User: How does a binder cover a largely oily patch of protein while accommodating the charged side chains around it? My target is valine--tRNA ligase from Enterobacteriaceae, and the binder is a 66-residue helical miniprotein.

Target sequence: MELLLRGCSADAERRVNENRGFLQTLARLESITVLPADDKGPVSVTKIIDGAELLIPMAGLINKEDELARLAKEVAKIEGEISRIENKLANEGFVGRAPEAVIAKEREKLEGYAEAKAKLIEQQAVIAAL

Starting binder: SELKKRIEIAIFAIEYLFVYQEIEKNPEALREFNEIKRKVLRGEIKSFEELHKLMEKVFEKVKKSR

Backbone model:
Amino acid sequence: MELLLRGCSADAERRVNENRGFLQTLARLESITVLPADDKGPVSVTKIIDGAELLIPMAGLINKEDELARLAKEVAKIEGEISRIENKLANEGFVGRAPEAVIAKEREKLEGYAEAKAKLIEQQAVIAAL
Amino acid sequence: SELKKRIEIAIFAIEYLFVYQEIEKNPEALREFNEIKRKVLRGEIKSFEELHKLMEKVFEKVKKSR
Repeated sequence: MELLLRGCSADAERRVNENRGFLQTLARLESITVLPADDKGPVSVTKIIDGAELLIPMAGLINKEDELARLAKEVAKIEGEISRIENKLANEGFVGRAPEAVIAKEREKLEGYAEAKAKLIEQQAVIAAL
Repeated sequence: SELKKRIEIAIFAIEYLFVYQEIEKNPEALREFNEIKRKVLRGEIKSFEELHKLMEKVFEKVKKSR
């Protein structure tokens, strides 16, 4: 895990340098980097601590490939369920003989799965942009 | 989760650096802090909660001596 500090005073930077080994051991950090106050830095989890900004790059916190693979599996599962319901509702024998309440229940499931799929696609876009 | 825990520890470590400037001014507090540092580097502190208690004790000495 990498850690970035933005907006440190010279004295705060001295304290980081004097305690670098302790800090890296304690928090299992690969690096601690002091950024200029105007450096945009990578997309990060941020916190303000005593007037300085602590940044932990999101790319180092998430295994992007594993998370995208997990989301793809979830989308594929939901697409399979959507297909099953769509095929059932397209079957004239089923639609013609099933009670209206049963058909309505299937349509409700389809709506739920479509909403769940949309949320997963939004998550994929967020993770992909990291 | 493990990720949330790692972030919390990193925040704690950096927060204590801002207190450290006051620890440096207090020889007793600095001595105790250096002992805690040695324990951390040697792997003798078993949990973050144990570390937090030790560091809080040092911090209270600094506050009382102000």

Model: It has to match shape and chemistry together, since burying nonpolar surface is favorable and burying an unpaired charge is costly. Here the binder's first helix lies across the patch, its second meets the target's Arg14 and Arg15, and its third and fourth cover the target's Phe22 and Leu26. All the structures and outcomes I describe are computed predictions, unverified by measurement.

User: Taking the starting design as the running best, does I7K/A13G/Y20E/E24R tend to improve or spoil binding?

Model: It is predicted to spoil it, leaving no reliable placement. Binder Ile7 originally rests against target Ile56 and Leu61, an awkward setting for lysine's charge. Glycine may also loosen the first helix, while E24R removes the acid paired with target Arg14.

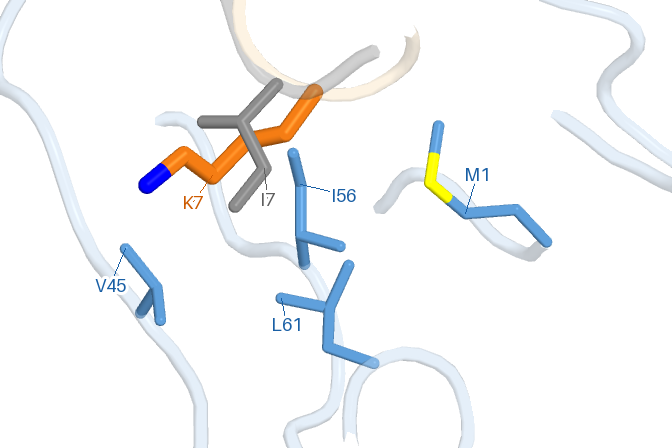
I7K near target Ile56 and Leu61, with the old side chain gray, the new one orange and target residues blue. Here and below, any dashes link polar atoms that lie close in one sampled model; the text goes by what most predictions agree on, which may be fewer bonds.

User: Consider R6F/L17Y/Y20H. Does it raise, lower or preserve binding?

Model: It lowers predicted binding, and the new contacts are uncertain. Phenylalanine cannot reproduce binder Arg6's hydrogen bond to the backbone of target Arg28. Tyrosine may also be too large where binder Leu17 meets target Val16 and Leu23.

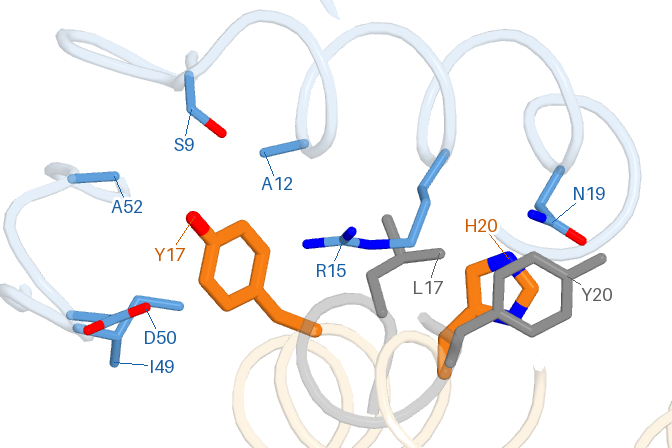
L17Y/Y20H beside target Ala12, Arg15 and Asn19.

User: Should I be worried or hopeful about L3F/I9E/I11F/L17Q?

Model: Worried, as binding is predicted to worsen. Binder Ile9, against target Leu26 and Ala27, becomes charged, and binder Leu17 becomes polar. Losing that oily surface is a plausible cause, but there is no trustworthy bound structure to check.

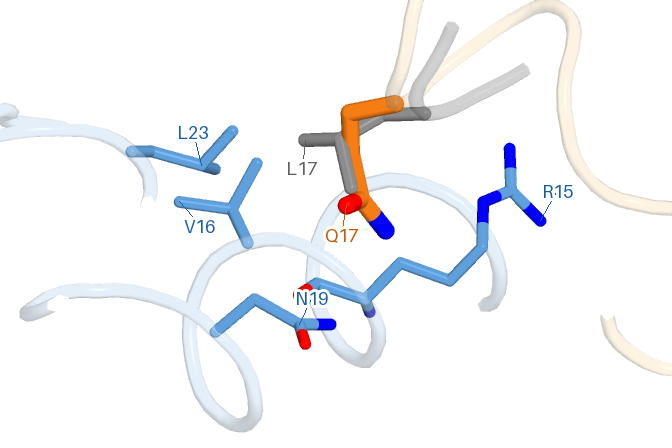
L17Q among target Arg15, Val16, Asn19 and Leu23.

User: Would I9M/I14Y/E24Q be a stronger or weaker candidate?

Model: Weaker, by prediction, with its position on the target unresolved. Binder Ile14 sits among target Leu3, Leu5, Ile49 and Leu54, where tyrosine's ring and hydroxyl may fit poorly. E24Q also gives up the salt bridge to target Arg14.

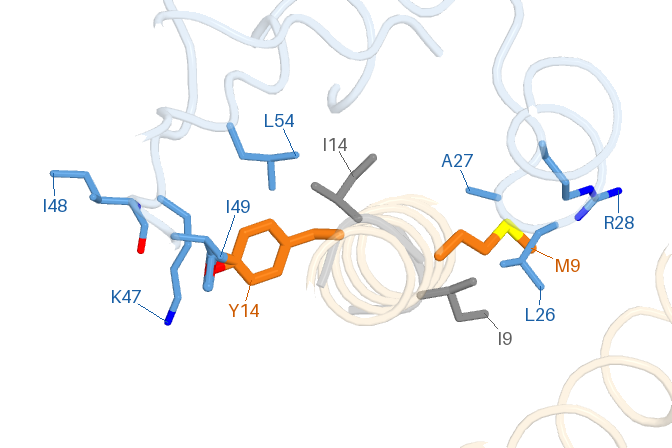
I14Y/I9M with target Leu26, Ala27, Ile49 and Leu54.

User: Could you tell me whether L17F/Y20W/K37Q improves or spoils binding?

Model: It is expected to spoil it. Binder Leu17 and Tyr20 both lean on target Arg15, so enlarging both may crowd it. K37Q alters a third-helix side chain that hydrogen bonds to target Asn19. No dependable arrangement emerges to distinguish these explanations.

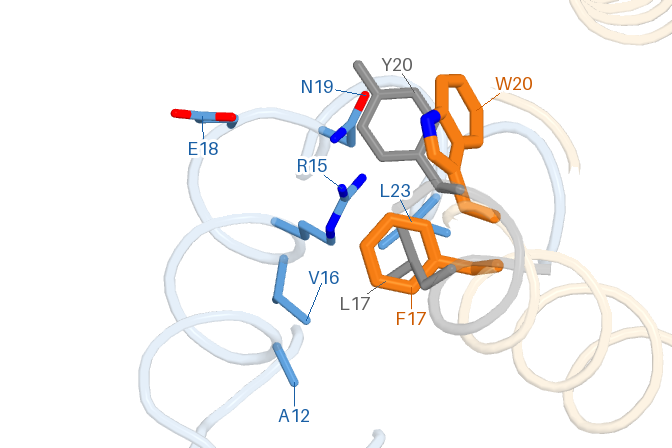
L17F/Y20W near target Arg15, Val16 and Asn19.

User: Take I7W/E24Q/K37E. Is binding raised, lowered or preserved?

Model: Lowered in the prediction, which cannot settle where the binder sits. Tryptophan may overfill binder Ile7's place beside target Ile56 and Leu61. The other substitutions change the binder's polar partners for target Arg14 and Asn19, so the blame may be shared.

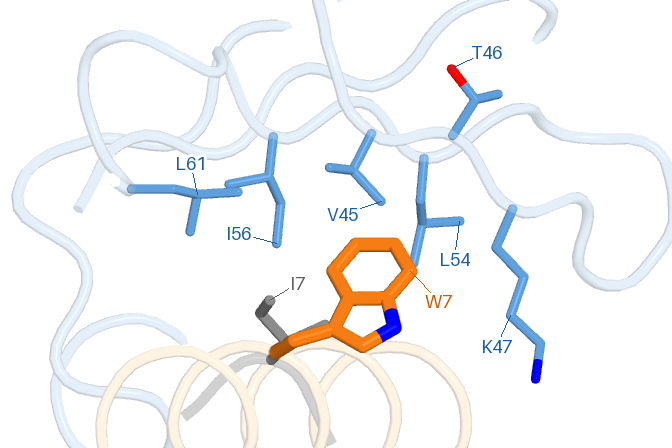
I7W beside target Lys47, Ile56 and Leu61.

User: Is A10S/F18E/L41P cause for hope or concern?

Model: Concern, since modelled binding worsens and no clear complex emerges. Binder Phe18 covers target Ala12, Ile49, Asp50 and Ala52, so glutamate would trade a nonpolar ring for a charge beside another acid. Proline may also distort the third helix.

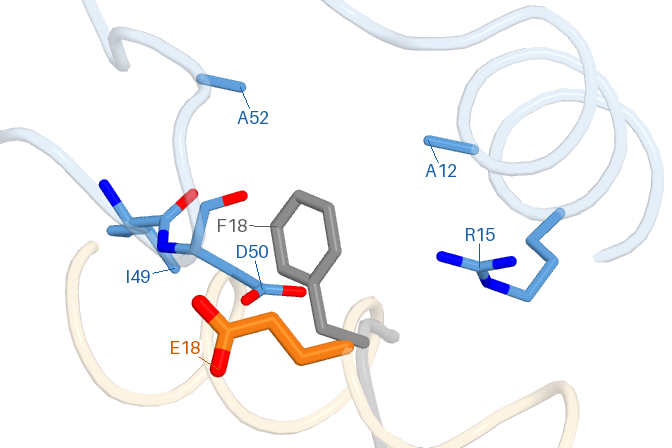
F18E laid onto the earlier design's pose, near target Ala12, Ile49 and Asp50.

User: Would I14L/Y20Q/Q21E bind more strongly or more weakly?

Model: More weakly, the prediction suggests, with the docking left in doubt. Binder Tyr20 and Gln21 both touch target Arg15, the latter through a hydrogen bond. Disturbing that pair could matter, as could reshaping binder Ile14 beside target Leu54.

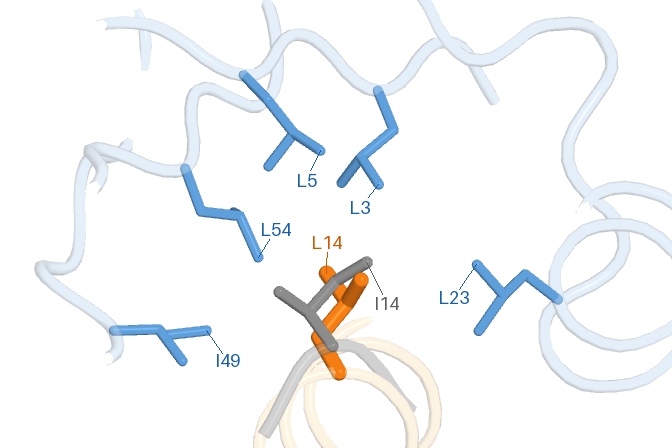
I14L among target Leu3, Leu23, Ile49 and Leu54.

User: Does A10L/I14L/E15D/F48Y tend to improve or spoil binding?

Model: It is predicted to improve it, and all four substitutions enter the running best. In the first helix, Ala10 only grazed the target, whereas Leu10 reaches target Leu3, Ala27 and Leu29, plausibly filling spare room. Binder Leu14 keeps target Leu54 and exchanges its other neighbors for target Leu23. Binder Asp15 retains target Ile49, and binder Tyr48 makes no lasting contact. I14L has now appeared in both a loss and a gain, which shows why grouped substitutions are hard to judge singly.

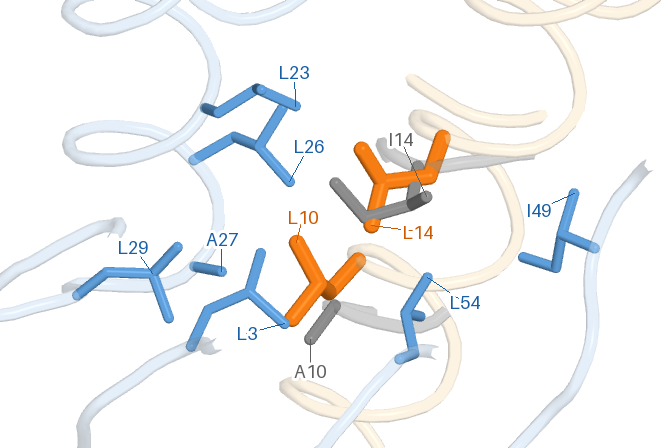
I14L/A10L with target Leu3, Leu23, Ala27, Leu29 and Leu54.

User: Consider I9A/V19N/I23L. Does it raise, lower or preserve binding?

Model: It raises predicted binding greatly, and all three carry forward. Binder Ala9 still touches target Leu26, the binder's new loop Asn19 brushes target Asp50, and binder position 23 stays off the interface. Elsewhere, binder Ala13 and Leu41 gain target Phe22, and binder Tyr48 hydrogen bonds to the backbone of target Leu26. The smaller alanine may let the helices settle, though the direct contacts hardly explain so large a gain.

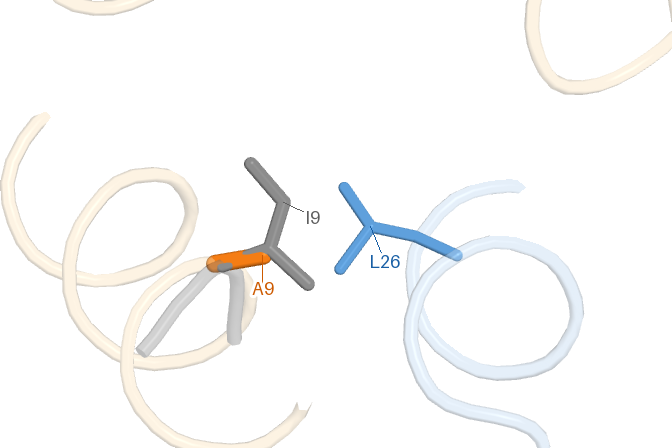
I9A beside target Leu26.

User: Should I feel uneasy or encouraged about L10F/I11V/Y48Q?

Model: Uneasy, as binding is predicted to worsen sharply, with no credible placement. A rigid ring may not fit binder Leu10's space among target Leu3, Ala27 and Leu29. The variant also shortens binder Ile11 against target Lys47 and replaces the tyrosine bonded to the target's backbone.

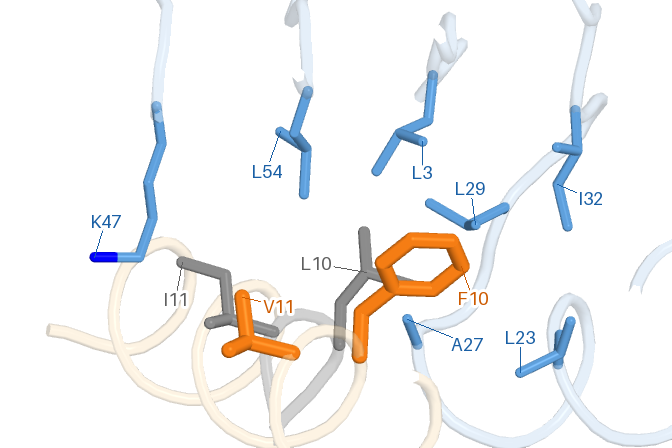
L10F/I11V near target Leu3, Ala27, Leu29 and Lys47.

User: Would L3M/K4E/Y16L be a stronger or weaker candidate?

Model: Stronger, by prediction, so it becomes the running best. Binder Met3 meets target Leu61 as leucine did, while binder positions 4 and 16 have no stable target contact before or after. Binder Leu14 gains target Leu3, and binder Tyr48 trades its backbone hydrogen bond for contact with target Arg28. The benefit may be indirect, as these contacts identify no clear cause.

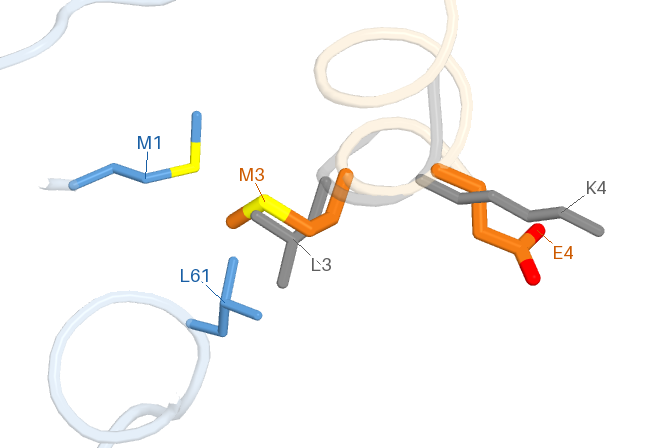
L3M/K4E with target Met1 and Leu61.

User: Could you say whether L10F/L14Q/F18W improves or spoils binding?

Model: It is expected to spoil it badly, leaving the bound geometry undetermined. Binder Leu10, Leu14 and Phe18 form an oily stripe along one helix face, covering target Leu3, Leu23 and Leu54. Enlarging both ends and making the middle polar probably disrupts that fit.

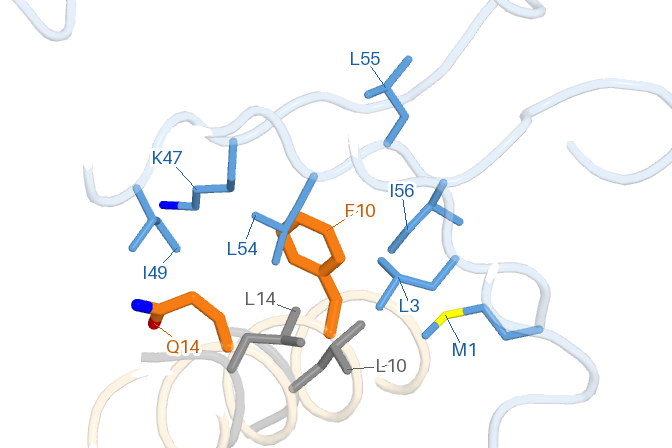
L10F/L14Q near target Leu3, Ile49, Leu54 and Ile56.

User: Take M3L/D15E/N19S/H52K. Is binding raised, lowered or preserved?

Model: Greatly lowered, in the prediction. Binder positions 3 and 15 still touch target Leu61 and Ile49 respectively, and binder position 52 remains off the interface. In the running best, binder Asn19 hydrogen bonds to target Asp50, and the shorter serine loses that bond. Binder Leu14 and Phe18 also lose target Leu3 and Cys8 respectively, so several losses may add up despite new contacts elsewhere.

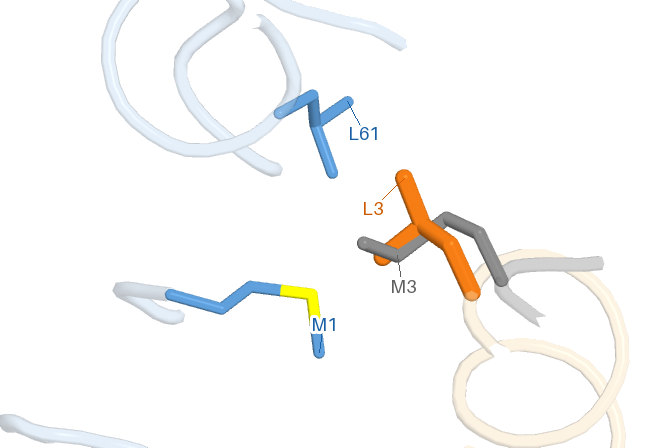
M3L beside target Met1 and Leu61.

User: Should A9S/D15P/L41T worry or encourage me?

Model: It should worry you, since computed binding worsens. Binder Ser9 touches target Leu26 and binder Pro15 keeps target Ile49, but L41T loses the contact with target Phe22. Proline also lacks the backbone hydrogen that helices use for bonding, so it may carry a cost even with its contact intact.

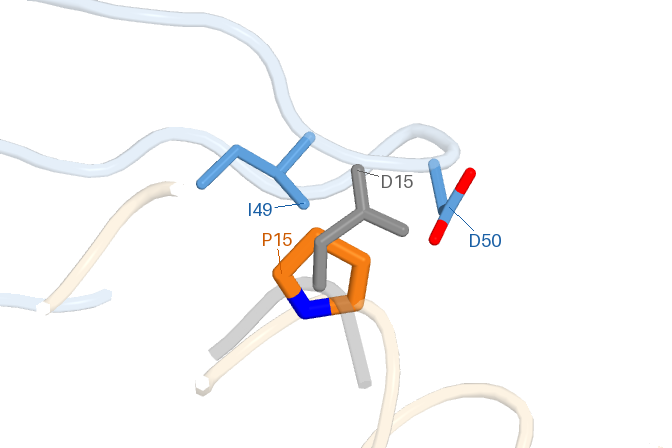
D15P next to target Ile49 and Asp50.

User: Would M3F/L10V/L41F/L51F be stronger or weaker?

Model: Weaker, the prediction suggests. Each new phenylalanine broadens its contacts, around target Leu61 or Phe22. Yet binder Val10 only skims the pocket leucine occupied, and binder Leu14 loses target Leu3 and Leu54. Extra surface at the edges apparently fails to offset a looser center.

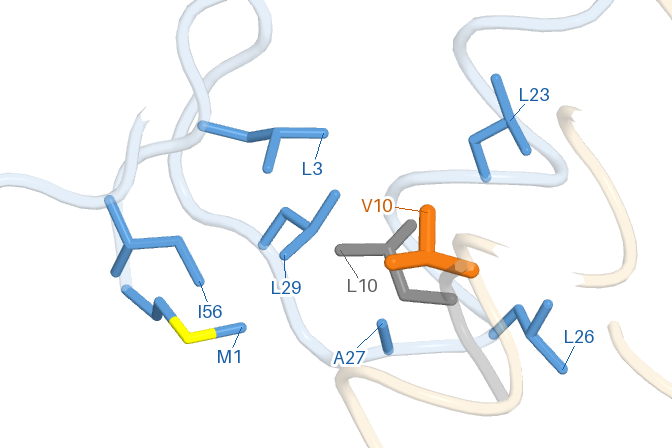
L10V among target Leu3, Leu23, Leu26, Ala27 and Leu29.

User: Does L17P/F18N/Y20L tend to improve or spoil binding?

Model: It is predicted to spoil it severely, with no convincing complex. Proline may distort the helix where binder Leu17 meets target Asn19 and Leu23. Asparagine is a poor substitute for binder Phe18's ring against target Ala12, Ile49 and Leu54, and Y20L removes the ring lying on target Arg15.

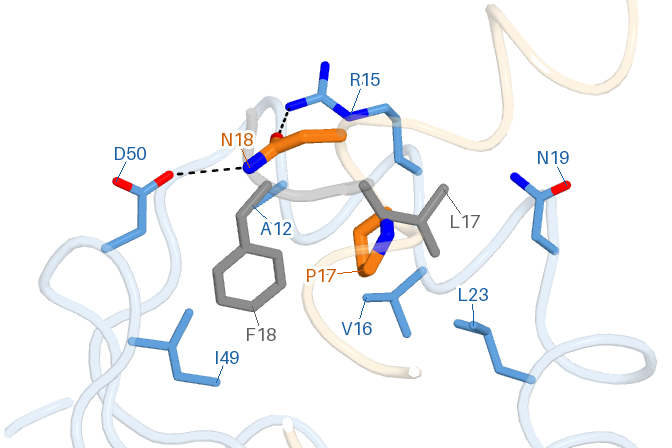
F18N/L17P near target Ala12, Asn19, Leu23 and Ile49.

User: Consider R6D/L17W/N19Y. Does it raise, lower or preserve binding?

Model: It lowers predicted binding steeply, and the new contacts cannot be trusted. Aspartate cannot donate binder Arg6's hydrogen bonds to the backbone of target Ala27 and Arg28. Tryptophan may crowd binder Leu17's site, and N19Y replaces the binder's partner for target Asp50.

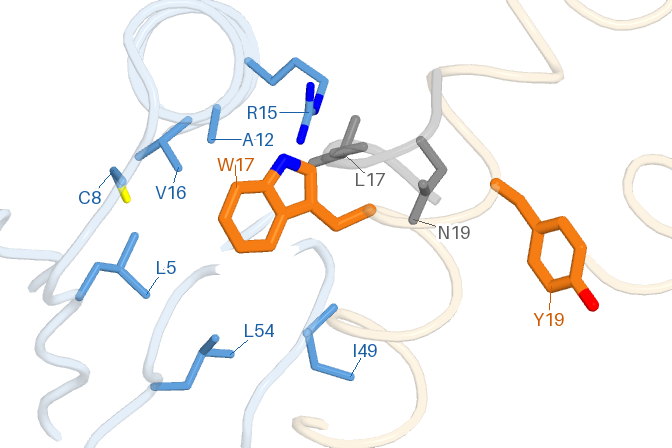
L17W/N19Y with target Ala12, Arg15, Val16 and Ile49.

User: Which design is best overall?

Model: The one carrying L3M/K4E/I9A/A10L/I14L/E15D/Y16L/V19N/I23L/F48Y. It is predicted to bind far better than the start, with a confidently modelled interface.

Final binder: SEMEKRIEALIFALDLLFNYQELEKNPEALREFNEIKRKVLRGEIKSYEELHKLMEKVFEKVKKSR

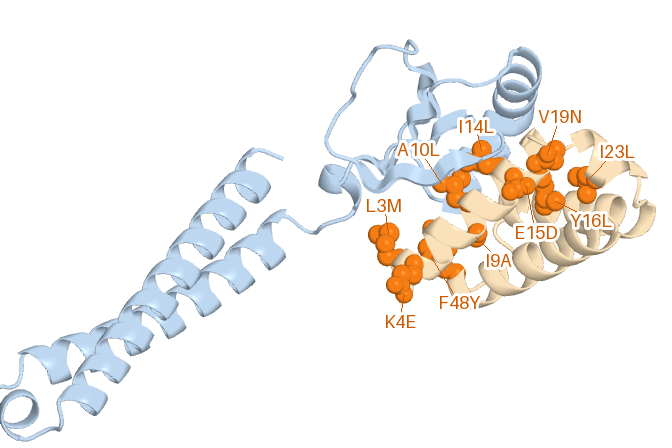
The final complex, with the target pale blue, the binder pale orange and side chains that differ from the start as orange spheres.

User: What does this target want from a binder?

Model: The predictions favor a nonpolar helix face with carefully sized side chains. That means leucine at binder positions 10, 14 and 17 and phenylalanine at 18, covering the patch around target Leu3, Leu23 and Leu54. Binder Met3 and Ile7 extend it toward target Leu61. Small alanines at binder positions 9 and 13 accompany the binder's Phe33, Val40, Leu41 and Leu51 around target Phe22 and Leu26.

At the rim, they favor hydrogen-bond donors: binder Arg6 to the target's backbone, binder Asn19 to target Asp50, binder Lys37 to target Asn19, and binder Tyr48 to target Arg28.

They disfavor variants with charged or polar replacements on the oily face, aromatic rings at binder positions 10, 14 or 17, valine at 10, or proline within the contacting helices. Every variant combines several substitutions, so each preference remains an inference.